The starting design was a nanobody directed at the lasso peptide biosynthesis B2 protein from Nonomuraea. It sat across a largely nonpolar site formed by helices, strands and loops. All structures and outcomes described here were computed, and none came from an assay. Residues are numbered sequentially along each chain, without an antibody numbering scheme.

Target sequence: MTSHMALPPLEHRLTLAHRLSAVIAHLLAAALIRLPFRLLSRVLGMVGRWCRHAATPTQARIAAEAARWAGHWMPGRAACLENAVAAMLTAAVRGRRVHVCIGARTQPYAAHAWIETTSGASGEPYHPDRPYHLLLRI

Starting nanobody: EVQLVESGGGLVQAGGSLGLSCSASGLTYPPFFMGWYRQAPGKQREFVARINGDGSTKYADTVKGRFTISRDNAKNTVYLQMNSLKPEDTAVYYCSSLGRDMRLYWGQGTLVTVSS

In silico complex, binder last:
């Protein structure tokens, strides 16, 4: 059983606007994650600089939920990265800055990508027994 | 097939220096980062240092000011210069890389022993 076979329950009711922007955000994210890392990092950094306000924890969770909803049809090795970039873009279209994070854990060895607010609040449905150690924050 | 090969480990006296290198092969694209972890007997593997794809670096607090990580972009090789070594630095040092496929790759490790 792979992790992409089950969508976590939606914590929030997603508006039509969030759903549409998340679909568009996934299309853009799929293209962006194919860029060289320096260019990807630069583009994501510019997106963050264009946002006038930091996202609240609730806004980050809504953006992450919308991205996961829109992306559950996109299984693959980089699905969590695509979801994280899509979540960032979904928040950014509303002027709200979040950061794409990449982390790892050792039991079992795994890498994951997610979004956080500037203050560090995660957009993920959190499971405290298996935290990821942060490796990169864009 | 991605392979990470460490070299440079060995026995050194406390206060001494040792350089490690890690050569990556099989990477289609430059990785998100390359770096070093270490594992002392009976302990969990811990972060030591990394260098990100944009050249920025990060160090564990226990090694800041003593260890320096660097990279030769043309060769996909990362280096760890370890100075002012202490017996508590004794561990197996593992090279690690996060590929564009969101997979963590590990080398087989190289033993560093610091005698008092």
């Amino acid at each position: 059983m792979t992790s992409h076979m089950a969508l976590p329950p939606l914590e929030h009711r997603l508006t039509l606007a969030h759903r549409l922007s998340a679909v568009i955000a996934h299309l853009l994210a799929a293209a962006l994650i194919r860029l060289p890392f320096r260019l990807l990092s630069r583009v994501l950094g510019m997106v963050g600089r264009w946002c006038r306000h930091a996202a609240t924890p609730t806004q980050a969770r809504i953006a992450a939920e919308a991205a996961r909803w829109a992306g559950h049809w996109m299984p693959g090795r980089a699905a969590c990265l695509e979801n994280a970039v899509a979540a960032m873009l979904t928040a950014a279209v509303r002027g709200r800055r979040v950061h794409v994070c990449i982390g790892a854990r050792t039991q079992p060895y795994a890498a994951h990508a997610w979004i956080e607010t500037t203050s560090g609040a995660s957009g993920e449905p959190y499971h405290p027994d298996r935290p990821y150690h942060l490796l990169l924050r864009i | 097939e991605v392979q990470l090969v460490e070299s440079g480990g060995g026995l050194v006296q406390a206060g001494g220096s040792l350089g490690l290198s890690c050569s990556a092969s099989g990477l289609t694209y430059p990785p998100f980062f390359m770096g070093w972890y270490r594992q002392a007997p009976g302990k969990q593997r811990e972060f030591v240092a990394r260098i990100n794809g944009d050249g920025s670096t990060k160090y564990a607090d226990t090694v800041k000011g003593r260890f320096t990580i660097s990279r030769d972009n043309a060769k996909n090789t990362v280096y760890l210069q370890m100075n002012s070594l202490k017996p508590e630095d004794t561990a197996v040092y593992y090279c690690s890389s996060l590929g564009r496929d969101m997979r963590l790759y590990w080398g087989q490790g190289t033993l560093v022993t610091v005698s008092s």

In CDR1, binder F32 lay against target F37 and L81, and binder F33 against target L135. CDR2 reached target L135 through R50, L136 through N52, and F37 and R38 through D54. In CDR3, R100 hydrogen-bonded to the backbone of target I33 and L35, M102 nestled among target C80, L81, A111 and H112, and L104 met target A104 and A111. Framework residues R45 and W106 contacted target Y109. Each mutant carried replacements in the binder and was compared with the template, the best design up to that point.

F33→Y/D54→R/R103→K decreased predicted affinity, and the starting design remained the template. The mutant could not be placed reliably, so its contacts were unknown. Binder F33 had rested on target L135, D54 beside target R38, and R103 against target R77. An arginine at 54 may have been repelled by target R38, but the three replacements could not be separated.

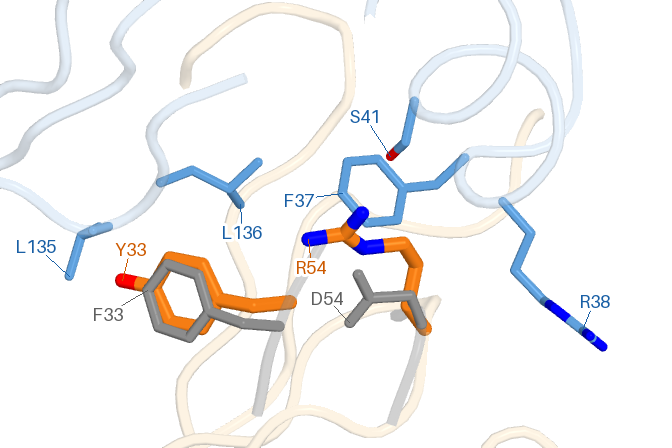
D54→R and F33→Y near target F37, R38, L135 and L136, with old side chains in gray, new ones in orange and target residues in blue. The close-ups each come from a single predicted structure, whose polar contacts are dashed; only those that persist from model to model count as bonds in the text.

F32→I produced a large increase in predicted affinity and became the template. The phenylalanine had contacted target F37 and L81, whereas the isoleucine kept F37 and reached target I102. Binder Y37 gained contacts with target T106 and H133, while binder D54 lost its contact with target F37 and its backbone hydrogen bond to R38. The smaller, branched side chain probably fitted this hydrophobic patch better and let the nanobody settle differently.

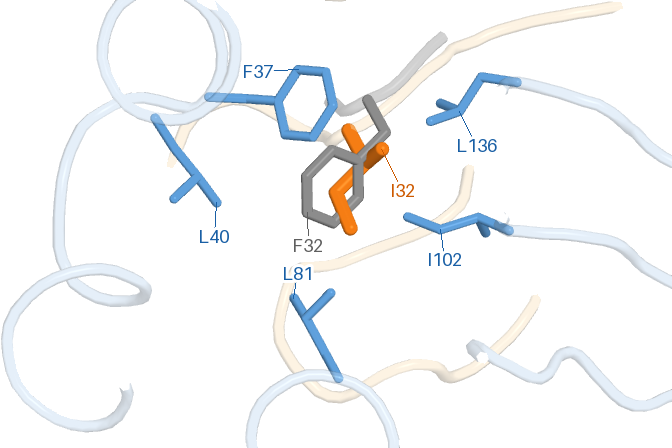
F32→I among target F37, L40, L81, I102 and L136.

Y29→L/P30→E/L104→I left predicted affinity essentially unchanged and was not carried forward. Binder positions 29 and 30, previously without steady contacts, now engaged the target: L29 met R34, and E30 lay against P36 and F37 and hydrogen-bonded to the F37 backbone. Binder I104 kept target A110 and exchanged A104 for Y109 and A111. These gains may have been offset by binder Y37 losing target T106 and H133.

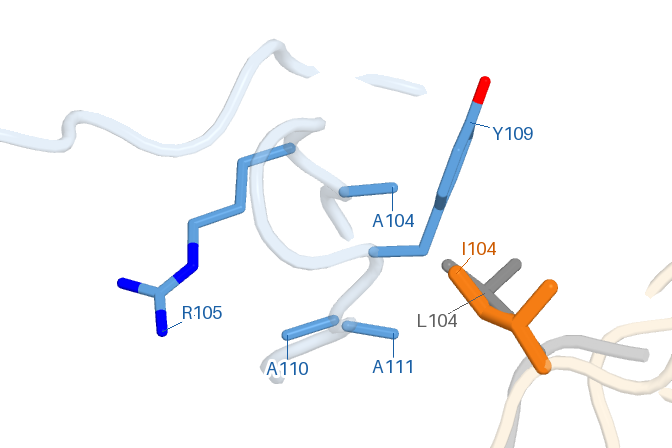
L104→I beside target A104, Y109, A110 and A111.

G99→L made no appreciable difference to predicted affinity, and the template was kept. Neither glycine nor leucine at this CDR3 position held a contact with the target, so the added hydrophobic surface apparently had nothing to bury against.

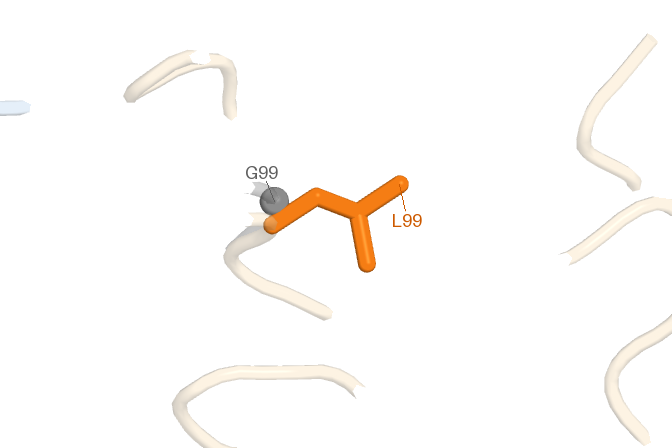
G99→L, with no target residue near enough to be drawn.

With P30→E alone, predicted affinity decreased, and the mutant was set aside. The glutamate only grazed target P36 and F37, without the backbone hydrogen bond seen in the triple mutant, and binder Y37 again lost target T106 and H133. Giving up a rigid proline for so marginal a contact may have been a poor exchange.

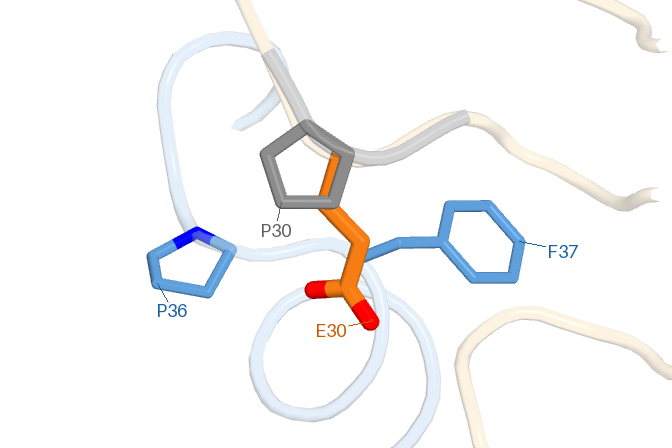
P30→E next to target P36 and F37.

R50→Q/D54→L/L98→D caused a large decrease in predicted affinity and was dropped. Binder Q50 preserved the arginine's contacts with target L135, including the backbone hydrogen bond, and L54 added target F37 to the existing R38 contact. In CDR3, however, D98 lost the leucine's contact with target A111, and M102 lost target A113. Binder Y37 also left target H133. A carboxylate facing a nonpolar strand was a plausible cause, although it was not tested alone.

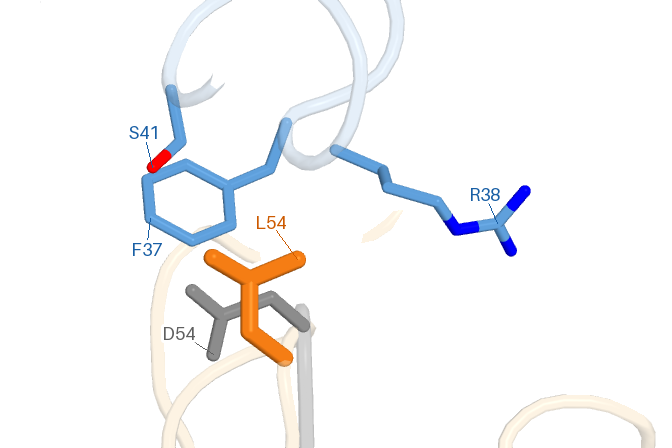
D54→L beside target F37, R38 and S41.

Y29→L alone decreased predicted affinity, so the template stood. Neither side chain made a steady contact with the target, although binder Y37 lost its hold on target H133. The local contacts did not explain the result.

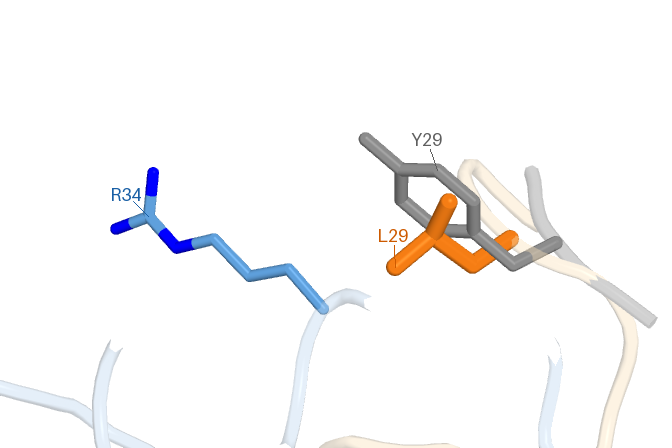
Y29→L near target R34.

The CDR2 mutant G53→L/D54→E/K58→N showed a large decrease in predicted affinity and was not retained. Binder L53 kept the backbone hydrogen bond to target R38 and added contacts with F37 and R38. However, E54 only brushed R38, and N58 gave up the lysine's contact with target L135. Binder M102 and L104 gained contacts, but binder I32 lost target I102 and binder Y37 lost target H133. The altered loop may have shifted the nanobody away from its favorable fit.

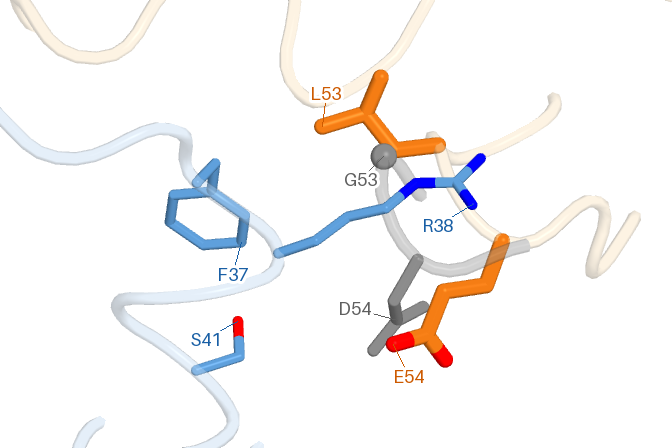
G53→L and D54→E facing target F37, R38 and S41.

For D54→H/K58→F/M102→L, the decrease in predicted affinity was also large, and the template was unchanged. No dependable binding orientation emerged. In the template, D54 had contacted target R38, K58 target L135, and M102 a pocket lined by target C80, L81 and A111 to A113. Branched leucine may have fitted that pocket less well than flexible methionine, but the CDR2 replacements could equally have been responsible.

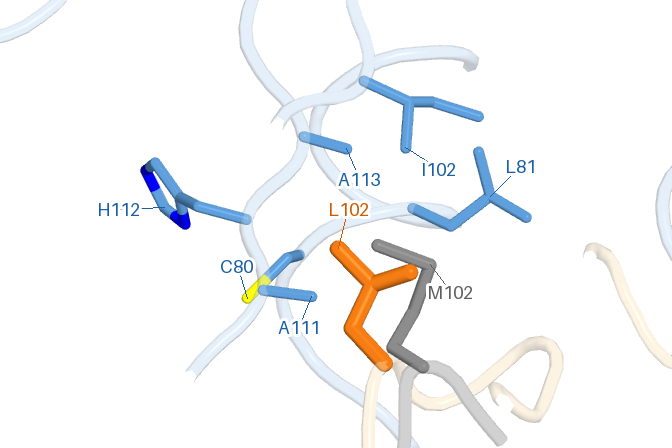
M102→L among target C80, L81, I102, A111, H112 and A113.

F33→W/G53→A/M102→D sharply decreased predicted affinity and was discarded. Its position on the target was again uncertain. The replacements enlarged the ring that had rested on target L135, added a methyl where glycine had hydrogen-bonded to target R38, and put a charge in the mostly nonpolar methionine pocket. Burying aspartate there would be expected to be costly, though its share of the loss was unknown.

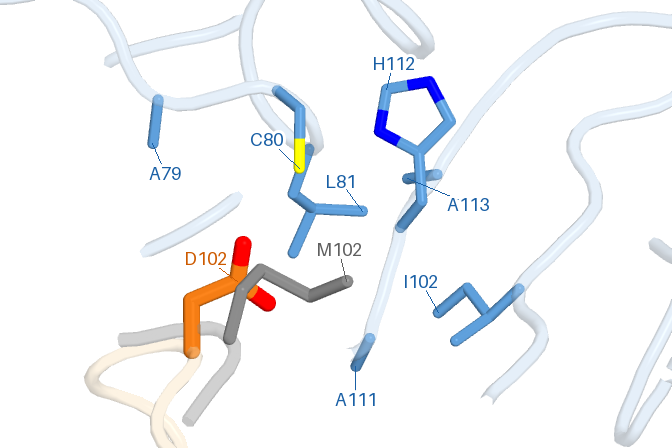
M102→D, laid onto the template's pose, near target C80, L81, A111, H112 and A113.

Y29→L/P30→E/S56→E increased predicted affinity, and all three replacements entered the template. Binder E30 hydrogen-bonded to the backbone of target F37, L29 made no steady contact, and E56 lightly touched target L136, which the serine had not. Binder N52 and D54 both gained contact with target F37, suggesting a closer fit around that ring. Because the two CDR1 replacements had each been unfavorable alone, the gain appeared to depend on the combination or on E56, which was never tested separately.

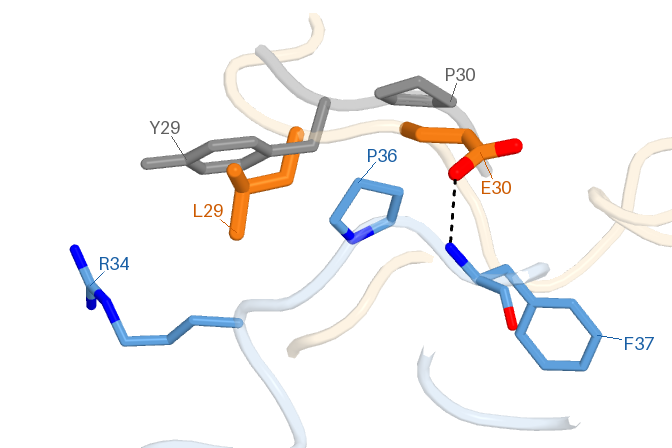
P30→E and Y29→L beside target R34, P36 and F37.

After R100→Y, predicted affinity was about the same, and arginine was retained. The arginine had contacted target F37 and hydrogen-bonded to the backbone of I33 and L35. The tyrosine lay against target I33, F37, L40 and L81 and bonded to the backbone of L35 and F37, while binder E30 gained a salt bridge to target R38. The site thus seemed to accept either large side chain with a polar tip, and the extra contacts brought no clear benefit.

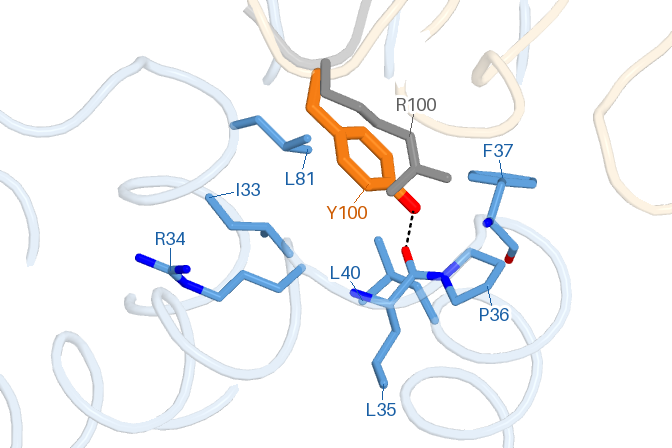
R100→Y among target I33, L35, F37, L40 and L81.

E30→L/D54→E/L104→I led to a large decrease in predicted affinity and was not adopted. Binder L30 lost the hydrogen bond to the target F37 backbone, which a leucine side chain cannot form, and E54 kept target R38 but lost F37. Binder I104 extended from target A110 to Y109 and A111, and binder F33 and M102 gained contacts, but the framework lost contacts with target T106 and Q107. The weakened hold around target F37 was a likely contributor.

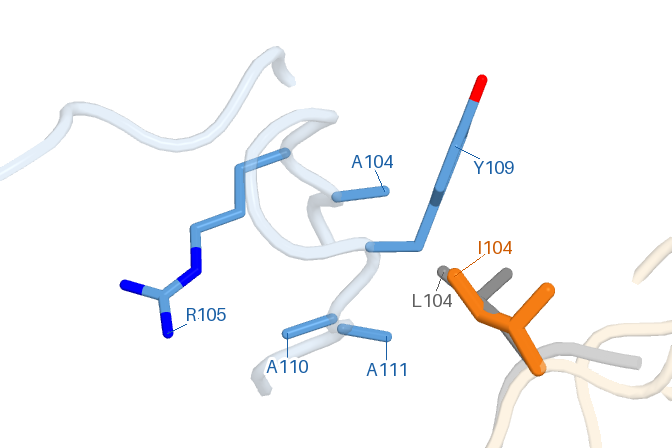
L104→I near target Y109, A110 and A111.

With D54→L/L98→I/L104→I, predicted affinity increased, and this mutant became the template. Binder L54 kept target F37 and R38 and added S41, I98 maintained the contact with target A111, and I104 again spanned target Y109 to A111. Binder L29 gained target R34, binder F33 gained L136, and binder Y37 moved from target T106 to Y109, while binder Q44 lost target Q107. Broader nonpolar contact probably helped, but no single replacement could be credited. L54 and I104 had both appeared in unfavorable mutants, so their value could not be judged apart from their companions.

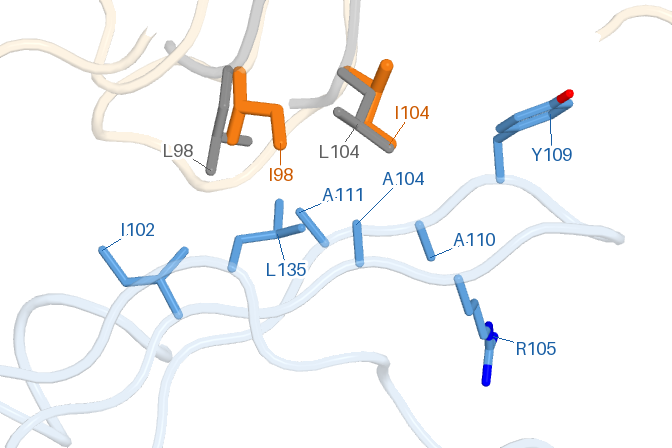
L104→I and L98→I facing target I102, A104, Y109, A110 and A111.

I98→N brought a large decrease in predicted affinity, and isoleucine stayed. Where the isoleucine had rested on target A111, the asparagine made only glancing contact with target I102 and A111, and binder F33 lost target L136. Together with the earlier aspartate mutant, this single replacement suggested that the position needed a hydrophobic side chain, probably because a polar group shed water there without finding a partner.

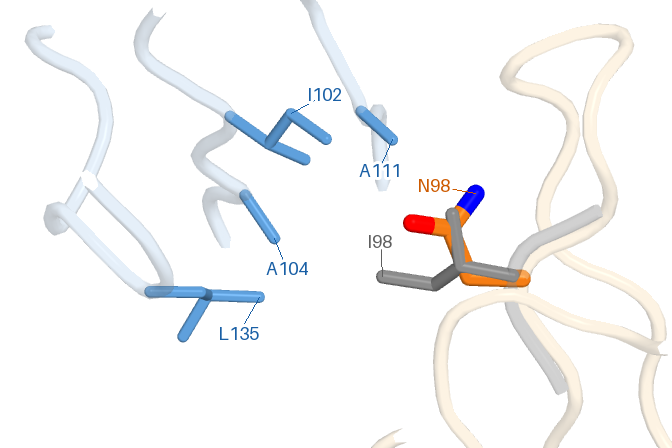
I98→N near target I102, A104, A111 and L135.

G53→A had little effect on predicted affinity and was not kept. The alanine made fuller contact with target F37 than the glycine had, but binder E30 lost its packing against the same residue, so the two changes may have cancelled.

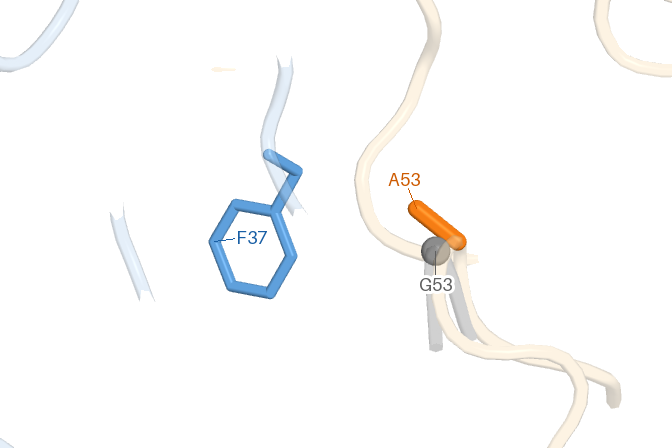
G53→A next to target F37.

The best design overall carried Y29→L/P30→E/F32→I/D54→L/S56→E/L98→I/L104→I. Its interface was modelled with confidence, and its predicted affinity showed a large increase over that of the starting design.

Final nanobody: EVQLVESGGGLVQAGGSLGLSCSASGLTLEPIFMGWYRQAPGKQREFVARINGLGETKYADTVKGRFTISRDNAKNTVYLQMNSLKPEDTAVYYCSSIGRDMRIYWGQGTLVTVSS

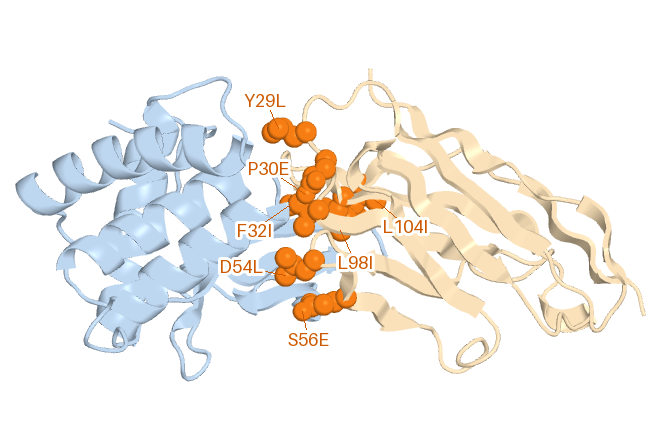
The whole final complex, with the target in pale blue, the binder in pale orange and side chains that differ from the start as orange spheres.

The predictions favored a mainly hydrophobic interface, edged with hydrogen bonds to the target backbone. Around target F37, they favored a compact isoleucine at binder position 32, the clearest single gain. Leucine at 54 and glutamate at 30 accompanied it, although both were favorable only in combinations. Arginine or tyrosine at binder 100 served to bond with the backbone near target L35. Along target Y109 to A113, the preferred design presented aliphatic side chains at binder 98 and 104 and methionine at 102, which also reached target C80 and L81. Binder Y37 and W106 covered target Y109, and binder F33 and R50 covered target L135.

The predictions argued most directly against a polar side chain at binder 98 and against introducing L29 or E30 alone. Mutants that replaced binder F33 or M102, or put arginine, histidine or glutamate at 54, all had decreased predicted affinity, though always with other replacements present. Added bulk at binder 99, out of reach of the target, offered no predicted advantage.